# Designing a nanobody against an AraC-type arabinose-binding/dimerisation domain

The target is an AraC-type arabinose-binding/dimerisation domain-containing protein.

Target sequence: MIKAYKLYTDADGNSRVATGYVPDRKNLDTYQLEFKETPSPASYDWHTAPFLQYVLTLTGTLEFTTSTGEVFIIQPGDVLLAADLTGKGHKWRLLDEHPWKRAYVRLRNLEDASFMEDETAP

Starting nanobody, numbered sequentially along the chain: EVQLVESGGGLVQPGRSLTLSCAASGFTVSDYGMGWYRQAPGKQRELVAAIYRQYTRYADSVKGRFTISRDNAKNSIYLQMNSLRPEDTALYYCARLPSARPPNGGTVWGQGTQVTVSS

Predicted structure:
Amino acid sequence: MIKAYKLYTDADGNSRVATGYVPDRKNLDTYQLEFKETPSPASYDWHTAPFLQYVLTLTGTLEFTTSTGEVFIIQPGDVLLAADLTGKGHKWRLLDEHPWKRAYVRLRNLEDASFMEDETAP
Amino acid sequence: EVQLVESGGGLVQPGRSLTLSCAASGFTVSDYGMGWYRQAPGKQRELVAAIYRQYTRYADSVKGRFTISRDNAKNSIYLQMNSLRPEDTALYYCARLPSARPPNGGTVWGQGTQVTVSS
Repeated sequence: MIKAYKLYTDADGNSRVATGYVPDRKNLDTYQLEFKETPSPASYDWHTAPFLQYVLTLTGTLEFTTSTGEVFIIQPGDVLLAADLTGKGHKWRLLDEHPWKRAYVRLRNLEDASFMEDETAP
Repeated sequence: EVQLVESGGGLVQPGRSLTLSCAASGFTVSDYGMGWYRQAPGKQRELVAAIYRQYTRYADSVKGRFTISRDNAKNSIYLQMNSLRPEDTALYYCARLPSARPPNGGTVWGQGTQVTVSS
């Protein structure tokens, strides 16, 4: 089971975070792959996801903050589905001295992500 | 069973100090991001402070006055609140931050402890 986070926009325009997983041994329909590196120190203030995409973190430890004040930590090997394409967006900061190296895998439709949300209720 | 139990709230005069405690069970606090949130009547819940490994974050309104800390031996986190102001009056919640790493999942909340700053 490959655990993942999802950033999404709720009905009020706030970004939120859910936890879940991606299916093992399932082909996903994607259309673009981009590798990117951002040196430490770095941060990025409030913004929406520019594309619907998986973000696969190879190096770096990051703090993400949603517009509702939720905070979560991305570490090497973590999978993030960035789906907050509208609304107030999120922000992040690089916590450690390692650059954030990652792959972006772009999706045409949210259904193509096959993200399975955890059933845990608050 | 994952539980967070806050304590240390009360009525204090402006300018005084208070220490909140949060005892965790069912998981190891050092493995997760942990935080303190607060909610005043009629307001949205807001982040006060967060801690992950050696990293901390504070709301701008509490920087320099509040300190979050962790005691791994007691499996607990604390919030030292100095120079308290009436606007710090709120229900304070301990929280385990969302994690995709086992054990699961979204934010885990305590029941809260009331802090009232008044003459």

All structures here are computed, so every effect on binding is a prediction rather than a measurement.

## The CDR3 and CDR2 loops

What does Gly105Asp, which puts an acid into the binder's CDR3, do to binding? The mutant is expected to be a weaker binder than the starting design, which serves as the reference. Gly105 grazes target Thr19 and Asp118, while the aspartate grazes only Thr19. Binder Tyr55 gains a hydrogen bond to the backbone of target Leu95, but repulsion from target Asp118 or the loss of glycine's flexibility may outweigh it.

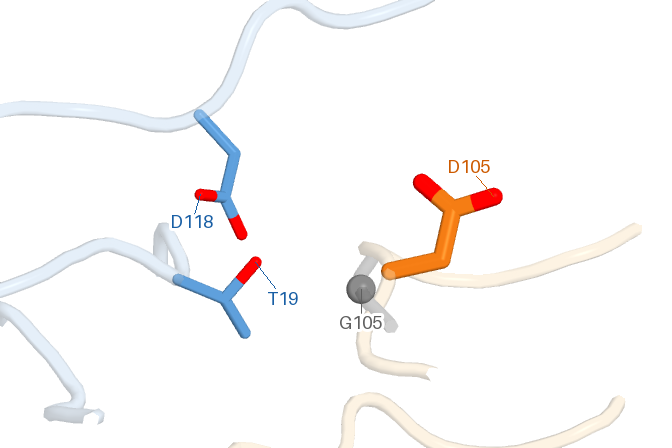
Gly105Asp beside target Thr19 and Asp118, with the old side chain gray, the new one orange and target residues blue. Each close-up shows one of several predicted models, with close polar atoms joined by dashes; a bond that most other predictions lack is treated as absent in the text.

How does Tyr52Ala in CDR2 fare? It is expected to hurt badly. Tyr52 rests against target Ile73 and hydrogen-bonds to target Gln75. A methyl group has neither the ring's reach nor its hydroxyl, which may be why the mutant cannot be placed reliably on the target.

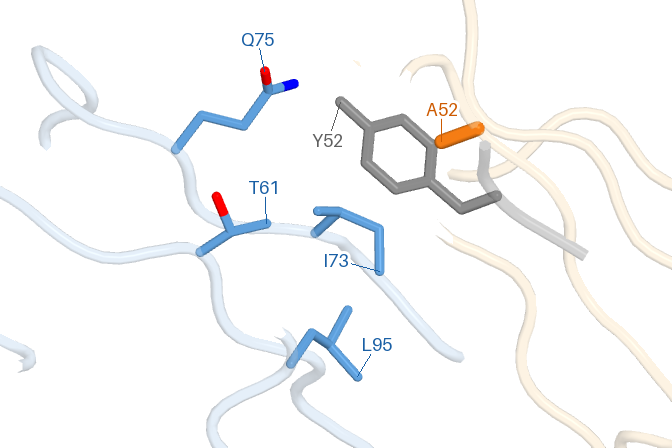
Tyr52Ala with target Thr61, Ile73, Gln75 and Leu95.

What follows from Ser99Gly in CDR3? A much weaker binder is expected. Ser99 only brushes target Tyr5 and Thr19, yet without it the binding arrangement becomes uncertain. Such light contacts do not explain the loss; perhaps serine helps shape the loop.

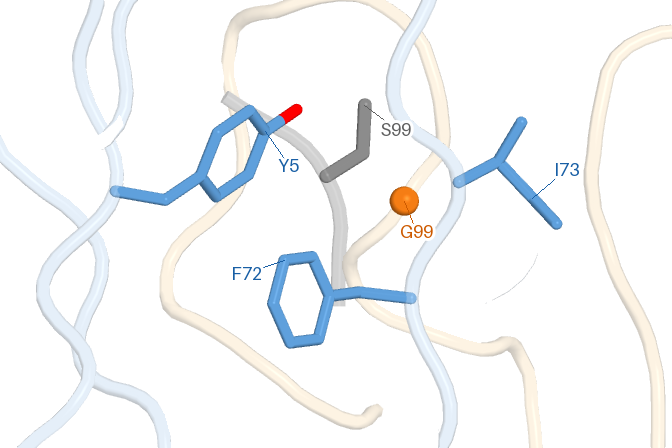
Ser99Gly with target Tyr5, Phe72 and Ile73.

And Arg101Ser, further along CDR3? This mutation is expected to hurt. Arg101 forms a salt bridge with target Asp78, which a short, neutral serine cannot reproduce, and no dependable model of the mutant complex emerges.

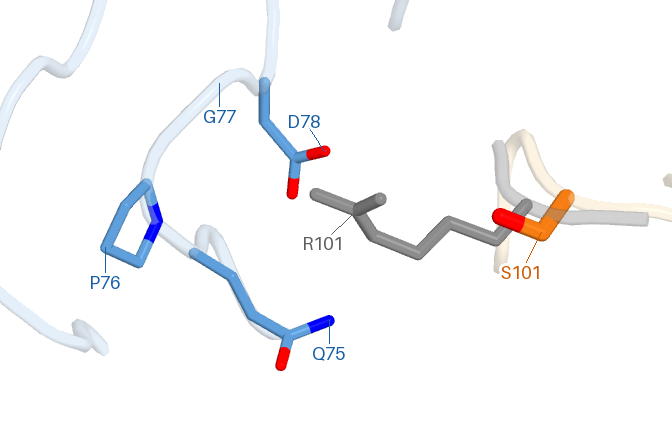
Arg101Ser with target Gln75, Pro76, Gly77 and Asp78.

What about Arg101Pro at the same site? The mutant is expected to be a far weaker binder than the reference, and its placement is in doubt. Proline also removes the charge that pairs with target Asp78, and its constraint on the backbone may account for the heavier penalty.

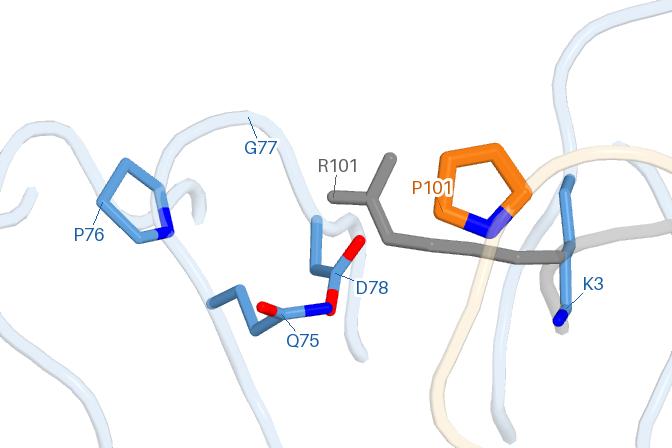
Arg101Pro with target Lys3, Gln75, Pro76 and Asp78.

How does CDR2 respond to Tyr55Glu? The mutation is expected to hurt greatly, leaving no clear binding mode. The tyrosine lies against target Leu95 and Asp96. Glutamate probably suits neither, offering little nonpolar surface to the leucine and a like charge to the aspartate.

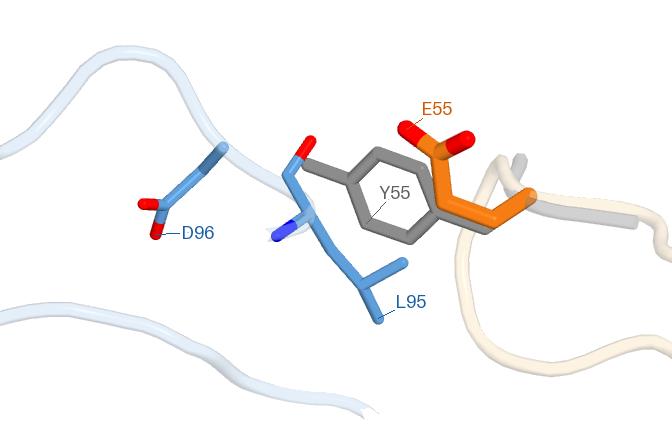
Tyr55Glu laid onto the earlier design's pose, with target Leu95 and Asp96.

Where does Tyr52Leu leave the design? It is expected to be a weaker binder, though the drop is smaller than with alanine. Leucine might preserve some of tyrosine's packing against target Ile73, but it cannot hydrogen-bond to target Gln75. The modeled complex is too uncertain to confirm this reading.

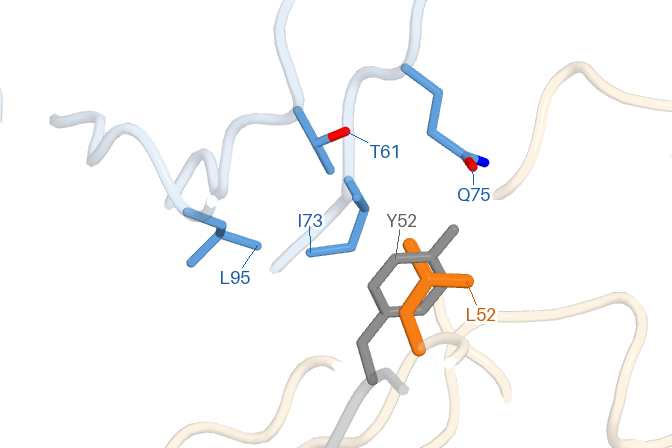
Tyr52Leu with target Thr61, Ile73, Gln75 and Leu95.

What is the effect of Arg57Tyr in CDR2? Expect a far weaker binder, with no trustworthy placement. Arg57 packs against target Glu63 and forms a salt bridge with it, while sitting near the positive target residues Lys91 and Arg93. Tyrosine removes both the attraction and the repulsion, and the result suggests that the attraction matters more.

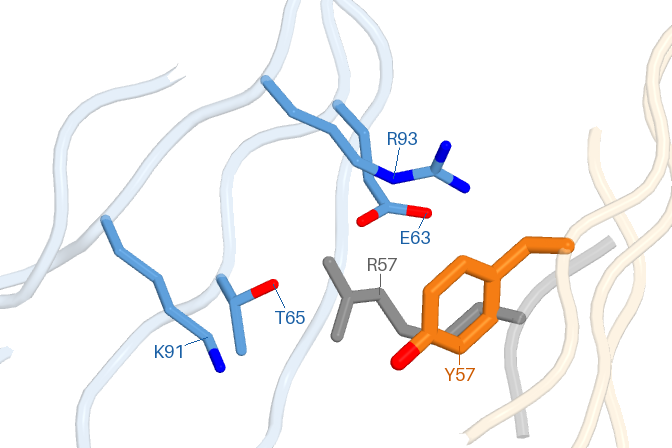
Arg57Tyr with target Glu63, Thr65, Lys91 and Arg93.

## Around target Lys3 and Glu63

What happens with Pro103Arg in CDR3? The mutant is expected to be a much stronger binder, and it becomes the reference. Proline makes no lasting contact, whereas the backbone of Arg103 hydrogen-bonds to target Lys3. Binder Leu47 now meets target Gly69, the Gly105 backbone bonds to target Asp118, and Tyr55 bonds to the backbone of target Leu95.

In exchange, binder Tyr37 and Tyr55 stop packing against target Gly69 and Asp96, respectively, and Arg53 loses its hydrogen bond to target Gln75. Such scattered changes suggest that the nanobody settles a little differently.

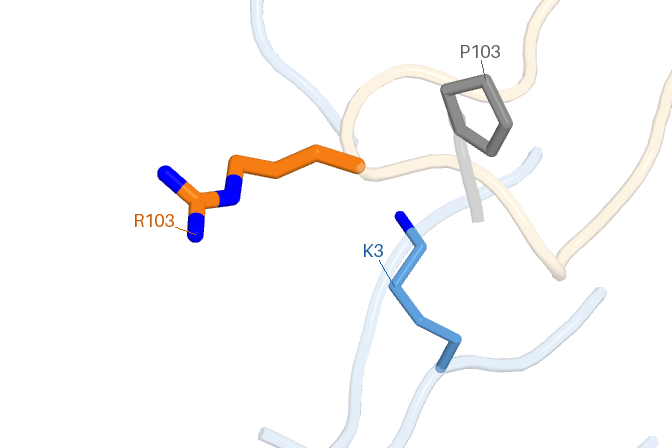
Pro103Arg near target Lys3, with the old binder laid onto the new pose.

How does Arg103Ser compare with this reference? It is expected to hurt severely. The backbone bond to target Lys3 gives way to glancing contacts with that lysine and target Asp118, and several contacts elsewhere revert to their starting pattern. Removing proline therefore seems insufficient. Arginine itself appears to matter, although the contacts do not show how.

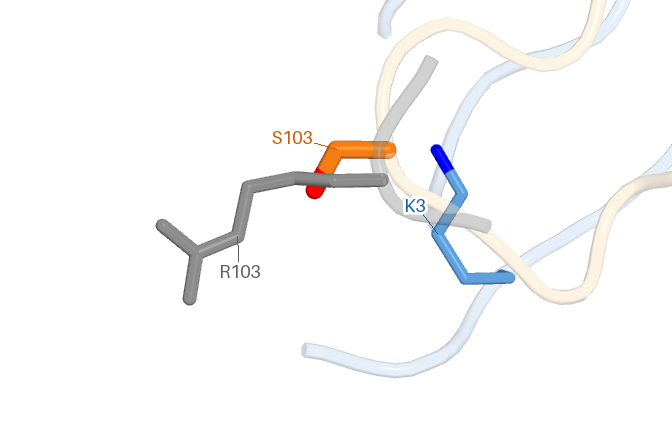
Arg103Ser near target Lys3.

What does Arg57Tyr do with Arg103 in place? Again a far weaker binder is expected, and its position on the target is unresolved. The altered CDR3 apparently cannot make up for losing the salt bridge to target Glu63.

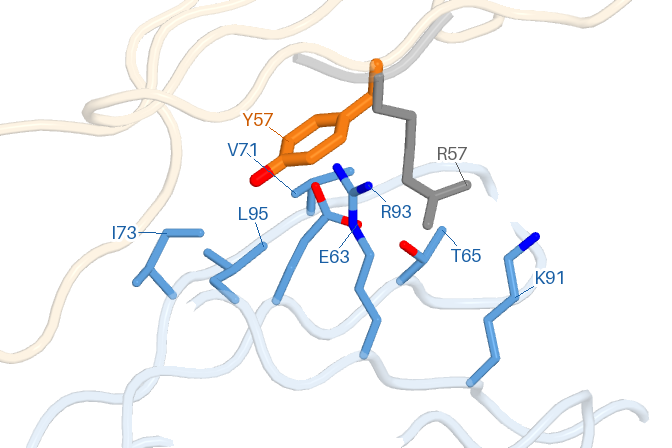
Arg57Tyr laid onto the earlier design's pose, with target residues including Glu63, Thr65, Lys91 and Arg93.

## The target strands bearing Tyr5, Val71 and Gln75

What comes of the methyl group added by Ser99Thr? It is expected to hurt a great deal. Threonine keeps serine's faint contacts with target Tyr5 and Thr19, but the backbones of binder Arg103 and Gly105 lose their bonds to target Lys3 and Asp118. Since both a smaller and a larger residue fare poorly, serine may support a particular loop shape.

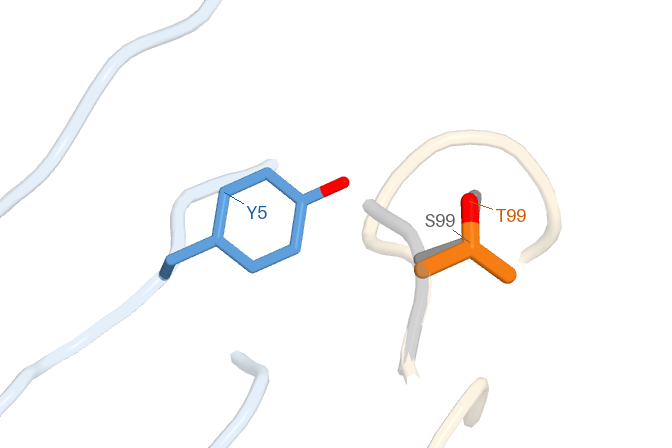
Ser99Thr near target Tyr5.

How does Leu97Phe, near the start of CDR3, turn out? It is expected to help, and it joins Arg103 in the reference. Both side chains lie against target Val71, but the broader ring may cover this nonpolar spot better. Packing against target Gly69 passes from binder Leu47 back to Tyr37, Arg57 gains packing with target Arg93, and the Gly106 backbone loses a hydrogen bond to target Thr19.

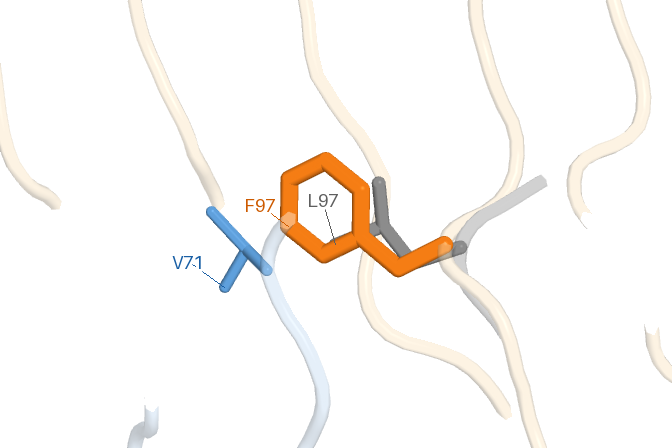
Leu97Phe beside target Val71.

What about Arg53Lys, which swaps one positive residue for another in CDR2? The mutant is expected to be a weaker binder. In the current reference Arg53 again hydrogen-bonds to target Gln75, whereas lysine finds no stable partner, so arginine's reach and geometry seem to count. Binder Arg103 also loses its bond to target Lys3. New contacts, including a hydrogen bond from binder Thr107 to target Glu70, do not appear to compensate.

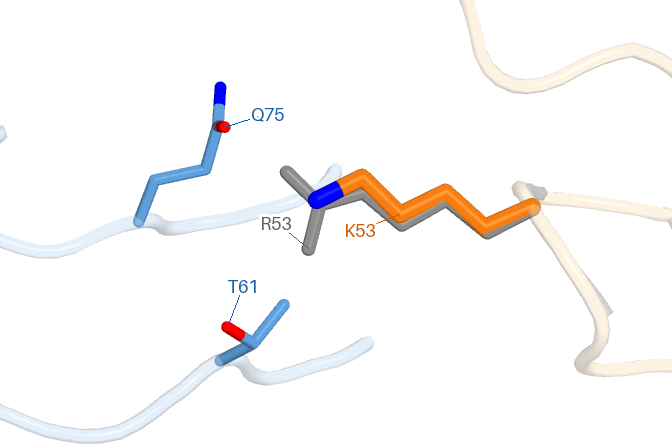
Arg53Lys with target Thr61 and Gln75.

## The middle of CDR3 and the CDR2 aromatics

What does Pro102Ala do in CDR3? This mutant is expected to be a stronger binder and is carried forward as the reference. Either residue only skims target Lys3. Binder Arg101 gains a hydrogen bond to the backbone of target Pro76, while Arg103 loses its bond to target Lys3, so that bond seems dispensable. The trade does not clearly explain the gain, but alanine may let the loop relax.

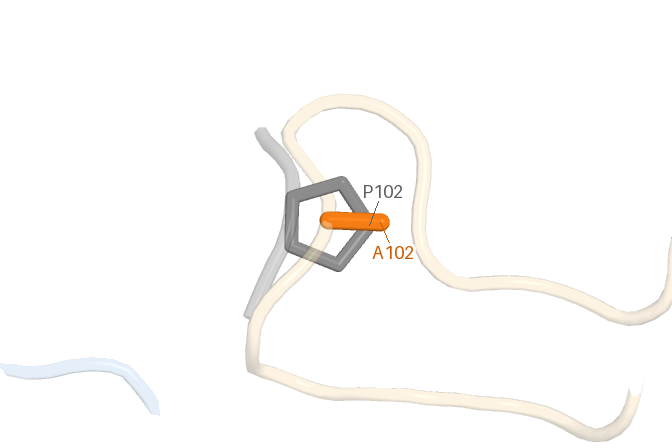
Pro102Ala, with no target residue close enough to be drawn.

How does the design take Tyr52Thr? The mutation is expected to hurt substantially. Threonine still touches target Ile73 but lacks the hydrogen bond to target Gln75. Binder Arg53, Thr56 and Arg57 lose their bonds to target Gln75, Arg93 and Thr65, respectively, while binder Gln54 and Tyr55 find new contacts. Taken with the alanine and leucine mutants, this suggests that CDR2 relies on a large ring with a hydroxyl at its tip.

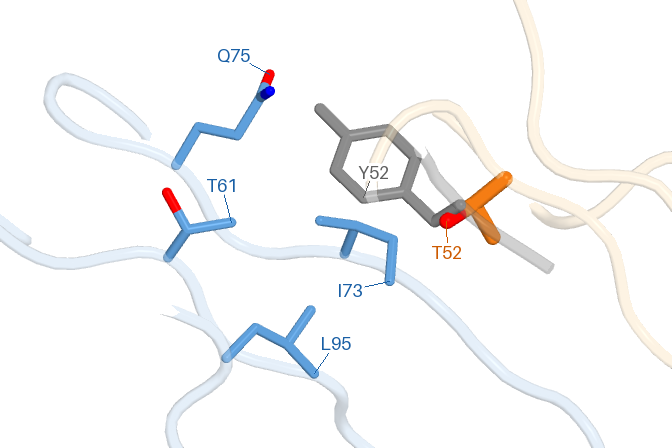
Tyr52Thr with target Thr61, Ile73, Gln75 and Leu95.

What results from Arg101Leu? Binding is expected to stay about the same, and the reference keeps its arginine. Leucine gives up the packing with target Gln75, the hydrogen bond to target Pro76 and the salt bridge to target Asp78. The backbones of binder Arg103 and Gly105 regain their bonds to target Lys3 and Asp118, perhaps offsetting this. The salt bridge thus looks optional in this loop, and the serine and proline penalties may reflect loop shape or the earlier sequence.

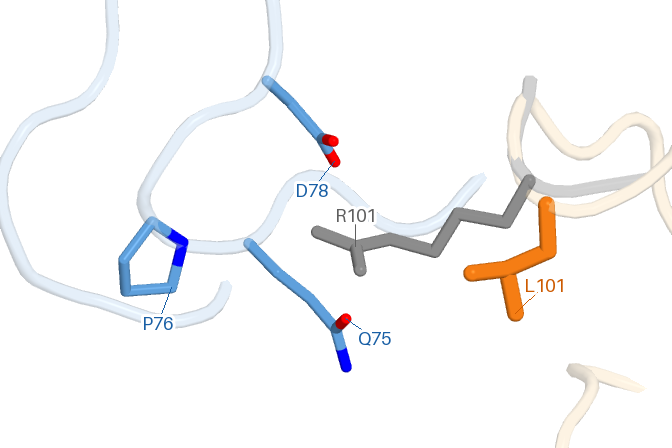
Arg101Leu with target Gln75, Pro76 and Asp78.

And Tyr55Phe, which removes a hydroxyl from CDR2? Little change in binding is expected, so the reference stands. Both rings rest on target Leu95, and binder Arg103 recovers its backbone bond to target Lys3. Set beside the glutamate mutant, this points to the ring as the useful part.

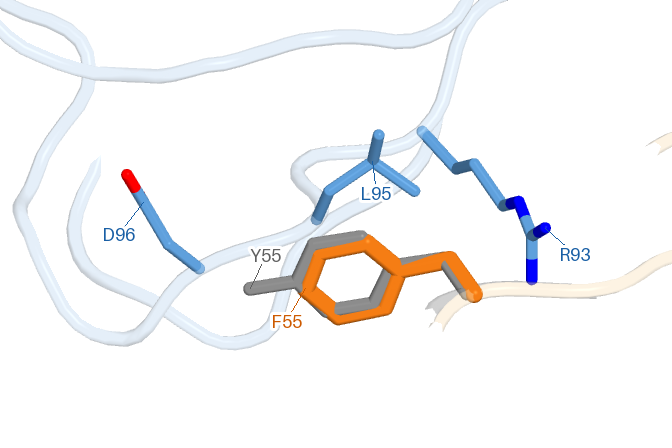
Tyr55Phe with target Arg93, Leu95 and Asp96.

## The whole interface

The best design carries Leu97Phe/Pro102Ala/Pro103Arg. It is expected to be a much stronger binder than the starting nanobody, and its interface is modeled with confidence.

Its sequence: EVQLVESGGGLVQPGRSLTLSCAASGFTVSDYGMGWYRQAPGKQRELVAAIYRQYTRYADSVKGRFTISRDNAKNSIYLQMNSLRPEDTALYYCARFPSARARNGGTVWGQGTQVTVSS

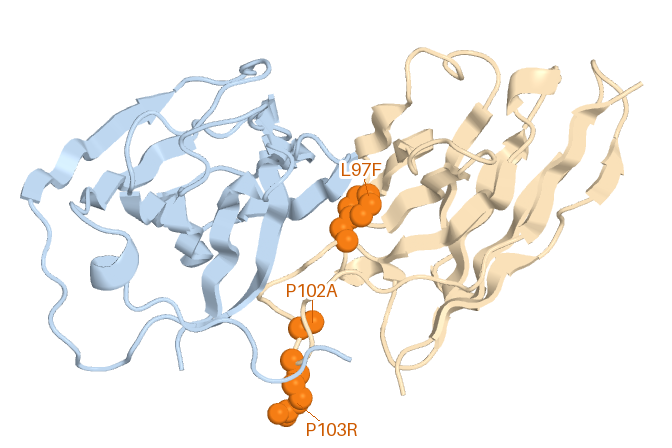
The final complex, with the target pale blue, the binder pale orange and the side chains that differ from the start as orange spheres.

In CDR2, the predictions favor tyrosine at 52 against target Ile73 and Gln75, arginine at 53 to reach that same glutamine, an aromatic ring at 55 over target Leu95, and arginine at 57 paired with target Glu63. In CDR3, they favor phenylalanine at 97 on target Val71, serine at 99, alanine over proline at 102, and especially arginine at 103, although it has no steady target contact in the final model. In that loop, position 101 accepts either arginine or leucine.

Other contacts complete the modeled interface but are untested by mutation. Framework Tyr37 meets target Gly69, the Thr56 backbone bonds to target Arg93, Pro98 rests on target Val17, and Ala100 lies along target Lys3 to Tyr5.

The predictions argue against smaller side chains at binder position 52, lysine at 53, tyrosine at 57, glycine or threonine at 99, and serine or proline at 101 or 103. They also disfavor acids at 55 and 105, both of which sit near target aspartates.